Engineer: The binder covers a mostly helical surface of the RiboL-PSP-HEPN domain-containing protein from Rhodobacterales, where nonpolar side chains lie between charged patches.
The target sequence is: MLTKTRSTAALVEELIDRSASQAPGDRALLEAVVSGYLAAVAYAEVERTVETILTNRFQEINDEKVSNFIAETWGKKQGRISKSDIANLAKQFGDQCKAQFNNTIDAQHETFYYNLLKCRHDLAHGEPRNETLLTAKNGIIAAEKLLEALEQSIKQ
The starting design, a 92-residue minibinder, is: EEKEERKEEKEDEKEEDKAIAKFWKKFLHILIKIVLSIMKKDGFSHKDVKKLLEIFEKALDKYDSGKDGGRESALDIFHEVLKKFLKFLKKR

Predicted structure:
Amino acid sequence: MLTKTRSTAALVEELIDRSASQAPGDRALLEAVVSGYLAAVAYAEVERTVETILTNRFQEINDEKVSNFIAETWGKKQGRISKSDIANLAKQFGDQCKAQFNNTIDAQHETFYYNLLKCRHDLAHGEPRNETLLTAKNGIIAAEKLLEALEQSIKQ
Amino acid sequence: EEKEERKEEKEDEKEEDKAIAKFWKKFLHILIKIVLSIMKKDGFSHKDVKKLLEIFEKALDKYDSGKDGGRESALDIFHEVLKKFLKFLKKR
């Protein structure tokens, strides 16, 4: 899960490592910028992964016309993923699904995912601050946990 | 209250994607500055630098056009720039 994000994280880490001999200010700026970029990649892949999880679940409906209608209707409605949208998707399948999701996820996962979204937000405003590779990697791990929890919570 | 904030965040995120596409020009300039500094130390040729700048220019054209909604296409181009840069470093 998040294969492109992990591939990008490896490239970013190698770039940071190869900049080790640069001036500390230049190294810090590079790390902040590429970590913000990694967060943007991660967010885009999270959005695509949510779409895949839901589409796969809808395909399990043993009625092709109904499953296609639901997938098309949801696909037009789903735009961007906010810090709490994944949990709300689980609730849309029922309160029991949200409860199962919440039992799998703890506050640390939500905090790390929120920090990942903030890295992307800071990049968009041209102010890459407090962005480190560690912050982005922790956010990516948390994002995978949230996606796995969503997928598991909505299974039959 | 929380639901209203999430709705506004979704709309703000769409505008952030446009801002991210615009920001890529500044981001790529910063990256190229650092890449050239590293390449100078590693003895990269002037032709290698020119080739990287051509890829960078293509990425900027994609951001400026705003076609395809910008985000994933621009991210893919930047990913390829990183791969090519690291490949050049490994050859040195």
């Amino acid at each position: 899960m998040l294969t492109k994000t992990r591939s990008t994280a490896a490239l970013v880490e190698e770039l940071i490592d190869r900049s080790a001999s640069q001036a500390p200010g230049d190294r810090a700026l590079l790390e902040a910028v590429v970590s913000g970029y990694l967060a943007a990649v991660a967010y885009a892949e999270v959005e695509r992964t949510v779409e895949t999880i839901l589409t796969n679940r809808f395909q399990e409906i043993n009625d092709e016309k109904v499953s296609n209608f639901i997938a098309e209707t949801w696909g037009k409605k789903q735009g961007r993923i906010s810090k709490s949208d994944i949990a709300n998707l689980a609730k849309q399948f029922g309160d029991q699904c949200k409860a199962q999701f919440n039992n799998t996820i703890d506050a640390q996962h939500e905090t790390f995912y929120y920090n990942l979204l903030k890295c992307r937000h800071d990049l968009a405003h041209g102010e890459p601050r407090n962005e480190t590779l560690l912050t982005a990697k922790n956010g990516i791990i948390a994002a995978e946990k949230l996606l796995e929890a969503l997928e598991q919570s909505i299974k039959q | 209250e929380e639901k209203e904030e999430r709705k506004e965040e979704k709309e703000d995120e769409k505008e952030e994607d446009k801002a991210i596409a615009k920001f890529w020009k500044k981001f790529l300039h910063i990256l190229i500055k650092i890449v050239l500094s590293i390449m100078k130390k590693d003895g990269f040729s002037h032709k290698d630098v020119k080739k990287l700048l051509e890829i960078f220019e293509k990425a900027l054209d994609k951001y400026d056009s705003g076609k395809d909604g910008g985000r994933e296409s621009a991210l893919d181009i930047f990913h390829e720039v990183l791969k090519k840069f690291l490949k050049f470093l490994k050859k040195r």

Analyst: The structures and outcomes here are computed predictions, plausible but unconfirmed by measurement. Every mutation is in the binder, whose first and third helices face the target, and each variant is made from and compared with the best design so far.

Engineer: Binder Phe85, in the third helix, rests against target Leu15. Does F85N reduce the predicted affinity?

Analyst: Yes, it reduces it, and no reliable bound arrangement emerges. A small polar amide is probably a poor substitute for a ring covering a leucine. Phe85 stays.

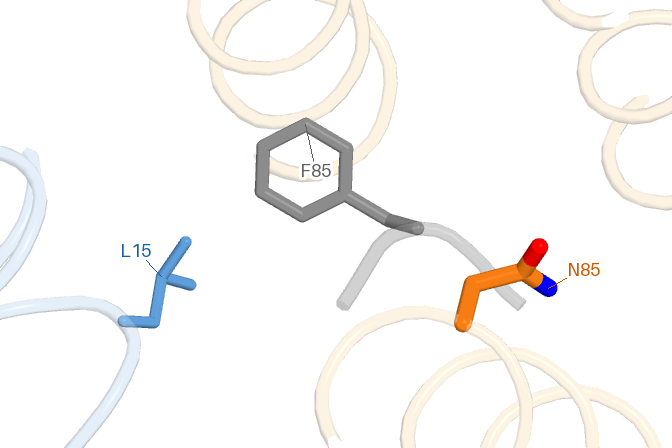
F85N is shown beside target Leu15, with the old side chain gray, the new one orange and the target's residues blue. The close-ups each come from a single predicted structure, whose polar contacts are dashed; the text counts only contacts that most of the models share.

Engineer: In the same helix, Arg71 touches target Ala44 and pairs with Glu47, though close to the positive Arg80 and Arg120. Leu82 lies against target Tyr37, and Lys90 pairs with target Glu14. Might R71L, L82Y and K90R together be expected to bind more poorly?

Analyst: Yes, poorer binding is expected, with too uncertain a placement to read contacts. Removing the charge at 71 or crowding position 82 could be responsible, but the effects cannot be separated. None is kept.

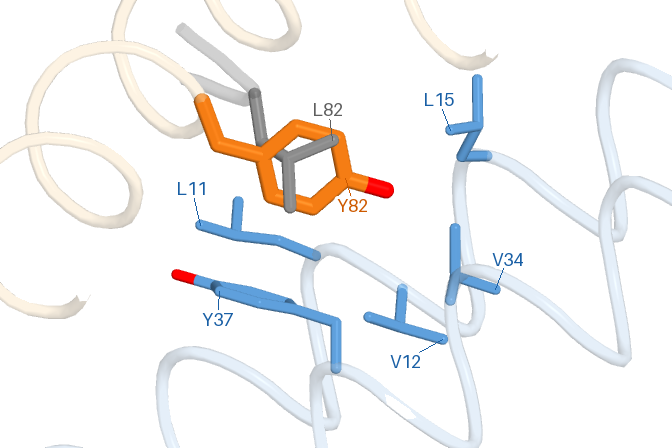
L82Y is shown with target Leu11, Val12, Leu15, Val34 and Tyr37.

Engineer: Binder Arg6 grazes the target around Asp85, Glu16 engages target Arg120, His121 and Ala124, and Phe78 meets target Tyr37. Is R6S, E16D and F78Y better, worse or a tie?

Analyst: A predicted tie, so the starting design stands. Ser6 makes no lasting contact, but Asp16 retains the salt bridge to Arg120 and hydrogen bond to His121, and Tyr78 still meets Tyr37. Preserving the acid and the ring probably preserves their roles.

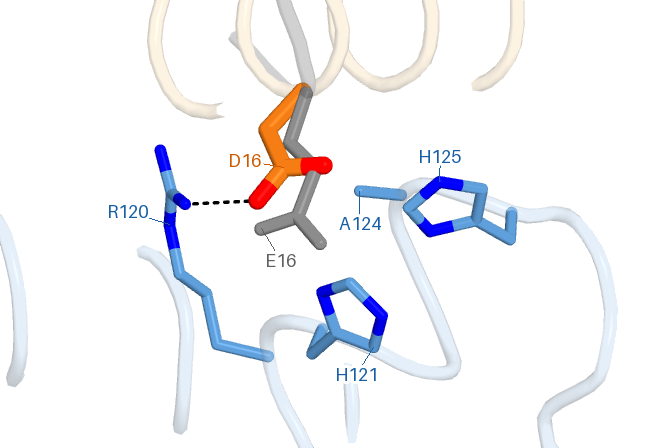
E16D is shown with target Arg120, His121, Ala124 and His125.

Engineer: Binder Glu2 makes no lasting contact, Leu75 nestles against target Tyr37, Ala40 and Val41, and Phe78 also touches Tyr37. Should I worry that E2I, L75V and F78L might wreck binding?

Analyst: No, they seem to leave predicted binding alone, and are not adopted. Ile2 stays clear of the target, Val75 only brushes Tyr37 and Val41, and Leu78 still reaches Tyr37. Smaller nonpolar residues appear tolerable here, even as binder Arg71 loses its salt bridge.

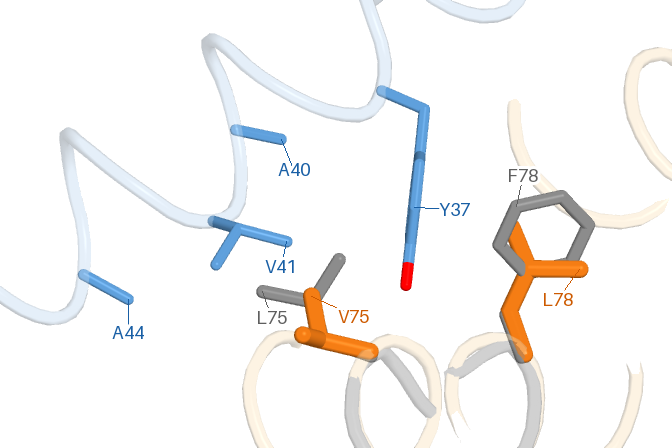
L75V and F78L are shown with target Tyr37, Ala40, Val41 and Ala44.

Engineer: In the first helix, Glu16 pairs with target Arg120, Ala19 touches target Ala124, and Ile20 touches both. Would you expect E16K, A19V and I20L to destabilise the complex?

Analyst: No, predicted stability stays about the same, so we keep the starting design. Lys16 pairs with target Glu47 instead, Val19 still meets Ala124, and Leu20 loses steady contact. With both charges available nearby, the new salt bridge may offset the old one's loss.

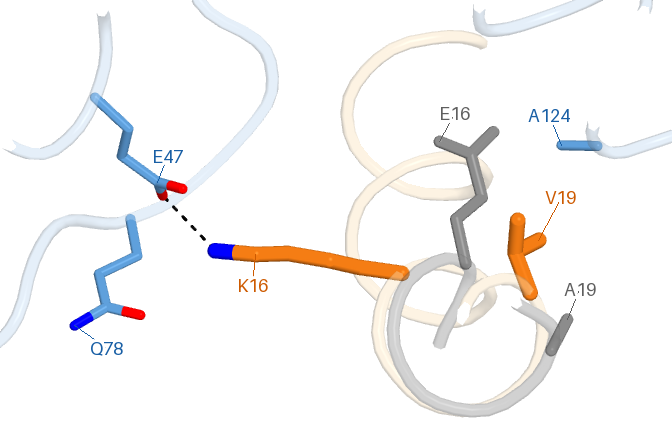
E16K and A19V are shown with target Glu47, Gln78 and Ala124, the old binder overlaid on the new pose.

Engineer: Glu72, in the third helix, forms a salt bridge with target Arg48. Is binding worse or better with E72D?

Analyst: Better, by prediction, making this the best design so far. Asp72 forms the same salt bridge, so the contacts don't explain the gain. A shorter side chain may have less flexibility to give up on pairing.

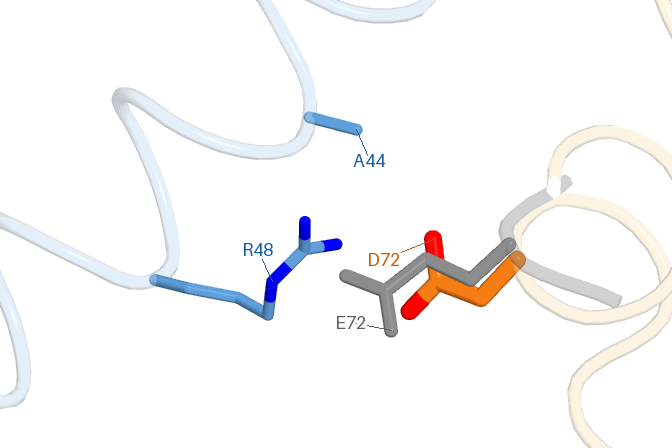
E72D is shown with target Ala44 and Arg48.

Engineer: Along the first helix, Ile20 lies against target Arg120 and Ala124, Phe23 skims target Leu123 and Gly126, and Leu31 skims target Leu15 and Leu30. Do I20V, F23Y and L31E reduce affinity?

Analyst: Yes, predicted affinity falls, and the binder has no dependable placement. A charge among leucines at position 31 is a plausible cause, though the other mutations may contribute. All are dropped.

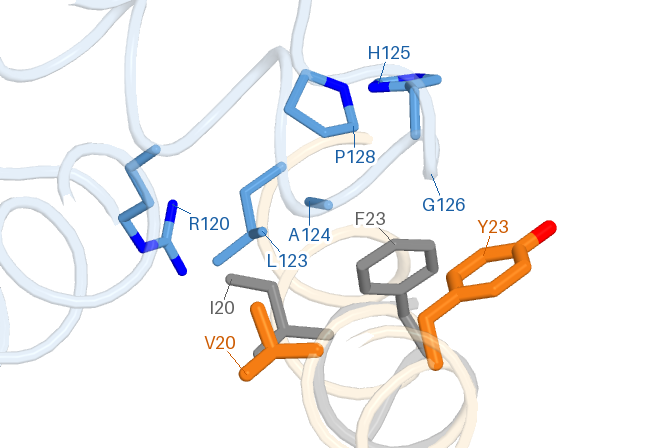
F23Y and I20V are shown with target Arg120, Leu123, Ala124, His125, Gly126 and Pro128.

Engineer: Binder Leu31, then, still only skims target Leu15 and Leu30. Might L31I be expected to bind more poorly?

Analyst: No, it should bind better, and it joins E72D in the best design so far. Ile31 settles against target Leu30, Val33 and Val34. Branching nearer the backbone probably fits this nonpolar patch more closely.

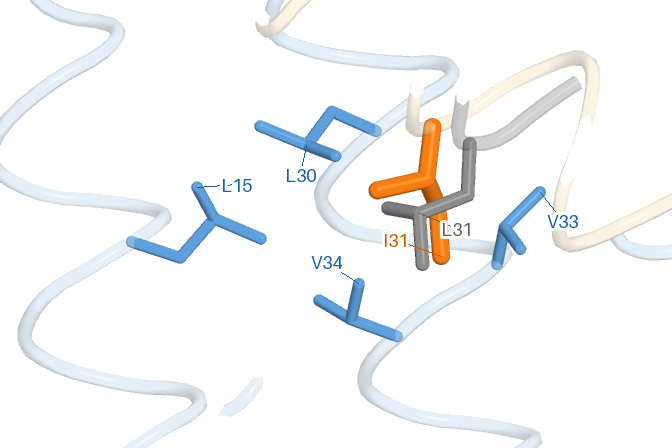
L31I is shown with target Leu15, Leu30, Val33 and Val34.

Engineer: Binder Phe23 now touches target Ala124, Ser37 hydrogen-bonds to target Gln22, and Lys90 pairs with target Glu14. How would you tag F23I, S37K and K90R: better, worse or tie?

Analyst: Better in the prediction, and all are carried forward. Ile23 makes only glancing contact with Leu123 and Ala124, Lys37 gains a salt bridge to target Asp26, and Arg90 keeps Glu14 despite approaching the positive target Arg18. The new charge pair could explain the gain, but no variant isolates it.

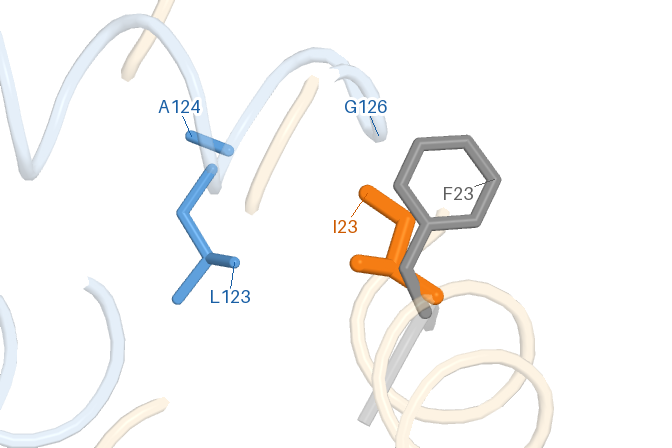
F23I is shown with target Leu123, Ala124 and Gly126.

Engineer: In the first helix, Glu4 has no stable contact, Trp24 spans target Tyr37, Ala40 and Leu123, and Ile34 meets target Asp26 and Leu30. I'm worried E4G, W24M and I34L might wreck binding. Should I be?

Analyst: No, they are predicted to enhance it, giving the best design so far. Gly4 remains uninvolved, Met24 holds just Tyr37, and Leu34 adds target Leu29 to its neighbours. Binder Glu16 also regains a hydrogen bond to His121 that the previous variant lost. The helix may seat more comfortably, though the credit belongs to the set.

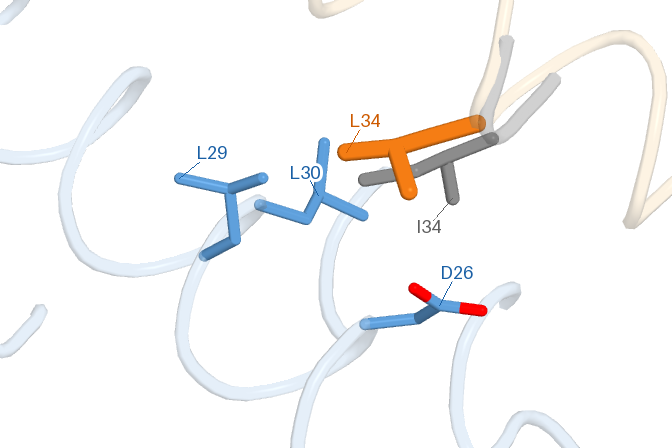
I34L is shown with target Asp26, Leu29 and Leu30.

Engineer: Binder Arg6 now pairs with target Asp85, Phe27 reaches target Val33, Leu123, Gly126 and Pro128, and Ile38 touches target Ser19 and Gln22. Would R6T, F27N and I38F destabilise the complex?

Analyst: Yes, the complex is predicted to be less stable, so they are dropped. Thr6 loses the salt bridge and Asn27 retains only Val33, although Phe38 adds target Leu30. I suspect the loss of a ring spanning separate stretches of the target, but the other mutations could matter too.

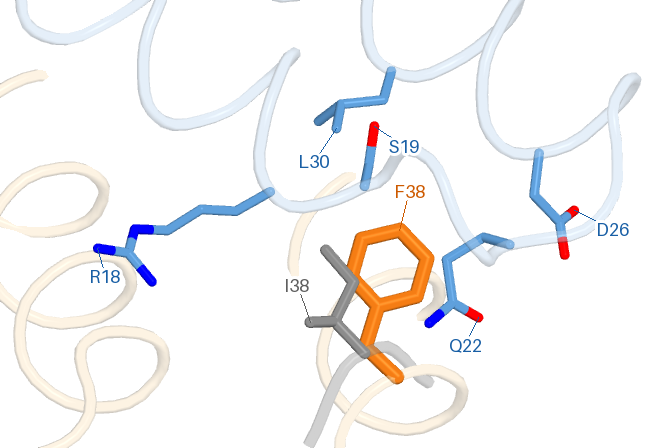
I38F is shown with target Arg18, Ser19, Gln22, Asp26 and Leu30.

Engineer: Binder Arg6 pairs with target Asp85, Asp76 pairs with target Lys4, and Lys83 leans on target Leu11. Is binding worse or better with R6K, D76N and K83R?

Analyst: Neither; predicted binding is essentially unchanged, and they are not retained. Lys6 keeps the salt bridge, Asn76 hydrogen-bonds to Lys4, and Arg83 brushes Leu11. Similar replacements probably do similar jobs.

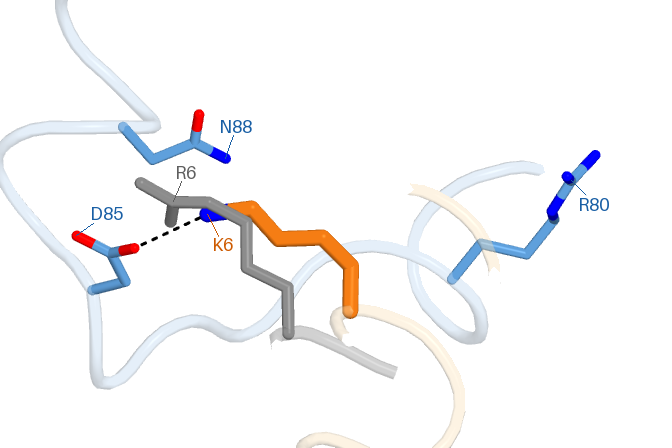
R6K is shown with target Arg80, Asp85 and Asn88.

Engineer: Asp42, toward the end of the first helix, has no lasting target contact. Does D42E reduce affinity?

Analyst: No, it leaves predicted affinity about where it is, so Asp42 stays. The longer Glu42 forms a salt bridge with target Arg18, while binder Leu89 loses its contact with that arginine. The changes may cancel.

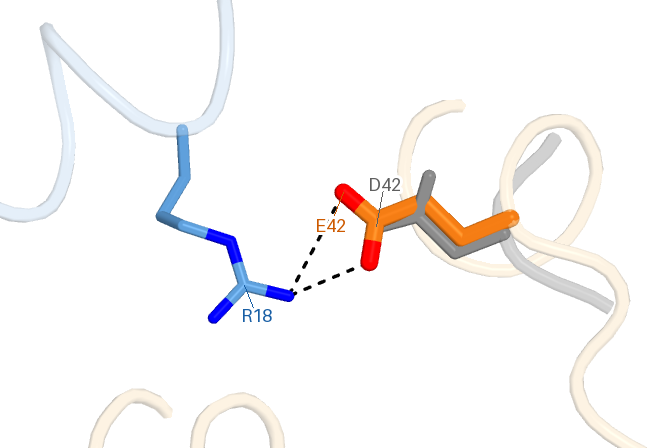
D42E is shown with target Arg18.

Engineer: Leu53, in the second helix, has no steady contact with the target. Might the L53E variant bind more poorly?

Analyst: Yes, poorer binding is expected, and Leu53 stays. Glu53 makes no steady contact either, yet the binder shifts, and its Glu13 loses a hydrogen bond to target Tyr43. The leucine may support the binder's own helical packing, which a charge could disturb.

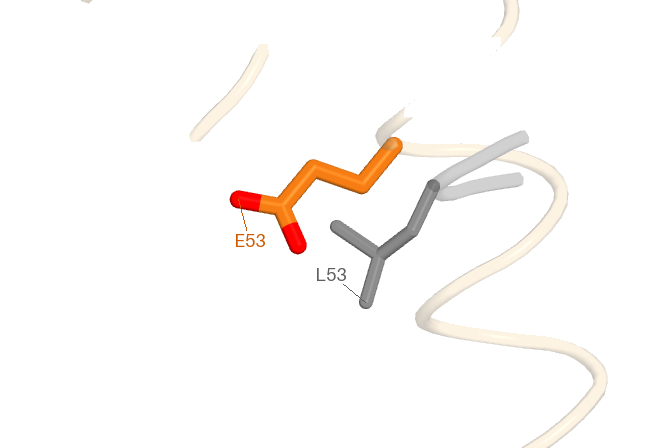
L53E is shown with the old binder overlaid on the new pose and no target residue near enough to draw.

Engineer: Binder Lys10 lies along target Gly79 and Arg80, and Glu16 engages target Arg120, His121, Ala124 and His125. Leu75 covers target Tyr37, Ala40 and Val41, with a backbone hydrogen bond to Tyr37. Better, worse or tie for K10E, E16D and L75P?

Analyst: Much worse in the prediction, so none is kept. Glu10 loses steady contact, Asp16 scarcely reaches Arg120, and Pro75 retains only Val41. Proline disrupts helical hydrogen bonding, making it a natural suspect, especially as Val75 and Asp16 each appear in earlier ties. Its effect is not isolated, however, and the charge reversal at 10 may contribute.

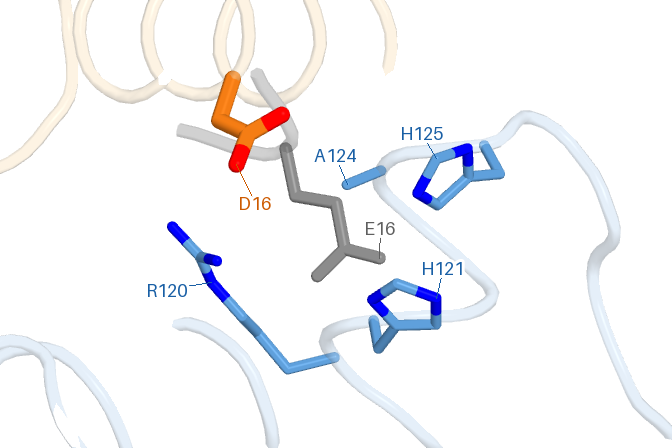
E16D is shown with target Arg120, His121, Ala124 and His125.

Engineer: Leu86, in the third helix, sits against target Leu11, Glu14 and Leu15. Should I worry about L86V?

Analyst: No, predicted binding holds about level, and Leu86 stays. Val86 touches the same residues, suggesting that a smaller nonpolar side chain suffices.

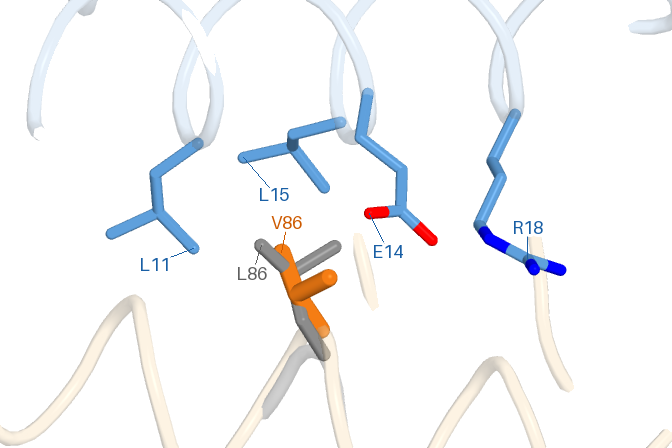
L86V is shown with target Leu11, Glu14, Leu15 and Arg18.

Engineer: Lys91, near the binder's end, has no persistent target contact. Would you expect K91R to destabilise the complex?

Analyst: No, modelled stability stays about the same, and it is not adopted. Arg91 also stays off the target, so exchanging one positive side chain for another probably matters little.

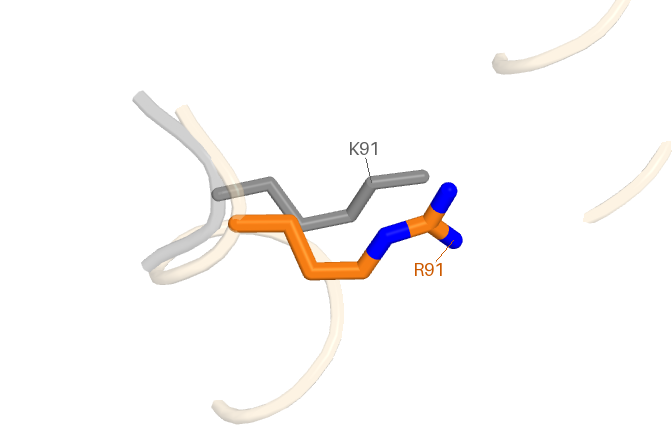
K91R is shown with no target residue near enough to draw.

Engineer: Which design is best overall?

Analyst: The one carrying E4G, F23I, W24M, L31I, I34L, S37K, E72D and K90R. It is predicted to bind far better than the start, with a confidently modelled interface.
Its sequence is: EEKGERKEEKEDEKEEDKAIAKIMKKFLHIIIKLVLKIMKKDGFSHKDVKKLLEIFEKALDKYDSGKDGGRDSALDIFHEVLKKFLKFLRKR

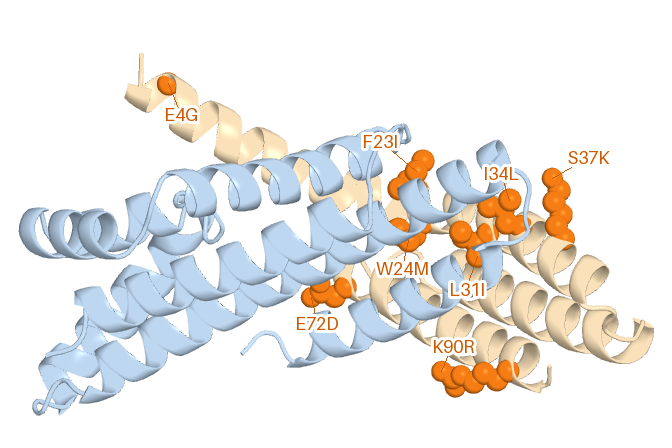
The whole final complex is shown with the target pale blue, the binder pale orange and the side chains that differ from the start as orange spheres.

Engineer: What does this target want from a binder?

Analyst: The predictions favor a nonpolar face across two helices. On the first, binder Phe27, Ile31 and Leu34 cover the target from Leu29 to Val33, with Phe27 also reaching Leu123 and Pro128. Binder Met24, Leu75, Phe78 and Leu82 surround target Tyr37, and Leu86 covers target Leu11 and Leu15. Shape matters at 31, where isoleucine beats leucine, while 75, 78 and 86 appear to accept smaller nonpolar residues.

Around that face, the favored design matches charges: binder Lys37 with target Asp26, Arg71 with Glu47, Arg90 with Glu14, Glu16 with Arg120, and Asp72 with Arg48, where aspartate beats glutamate. An extra salt bridge does not guarantee a predicted gain.

The predictions argue against asparagine at binder position 85 and a charge at 53, even though 53 lies off the interface. On less direct evidence from combined mutations, they also favor keeping 27 and 31 nonpolar and keeping proline out of the helix at 75.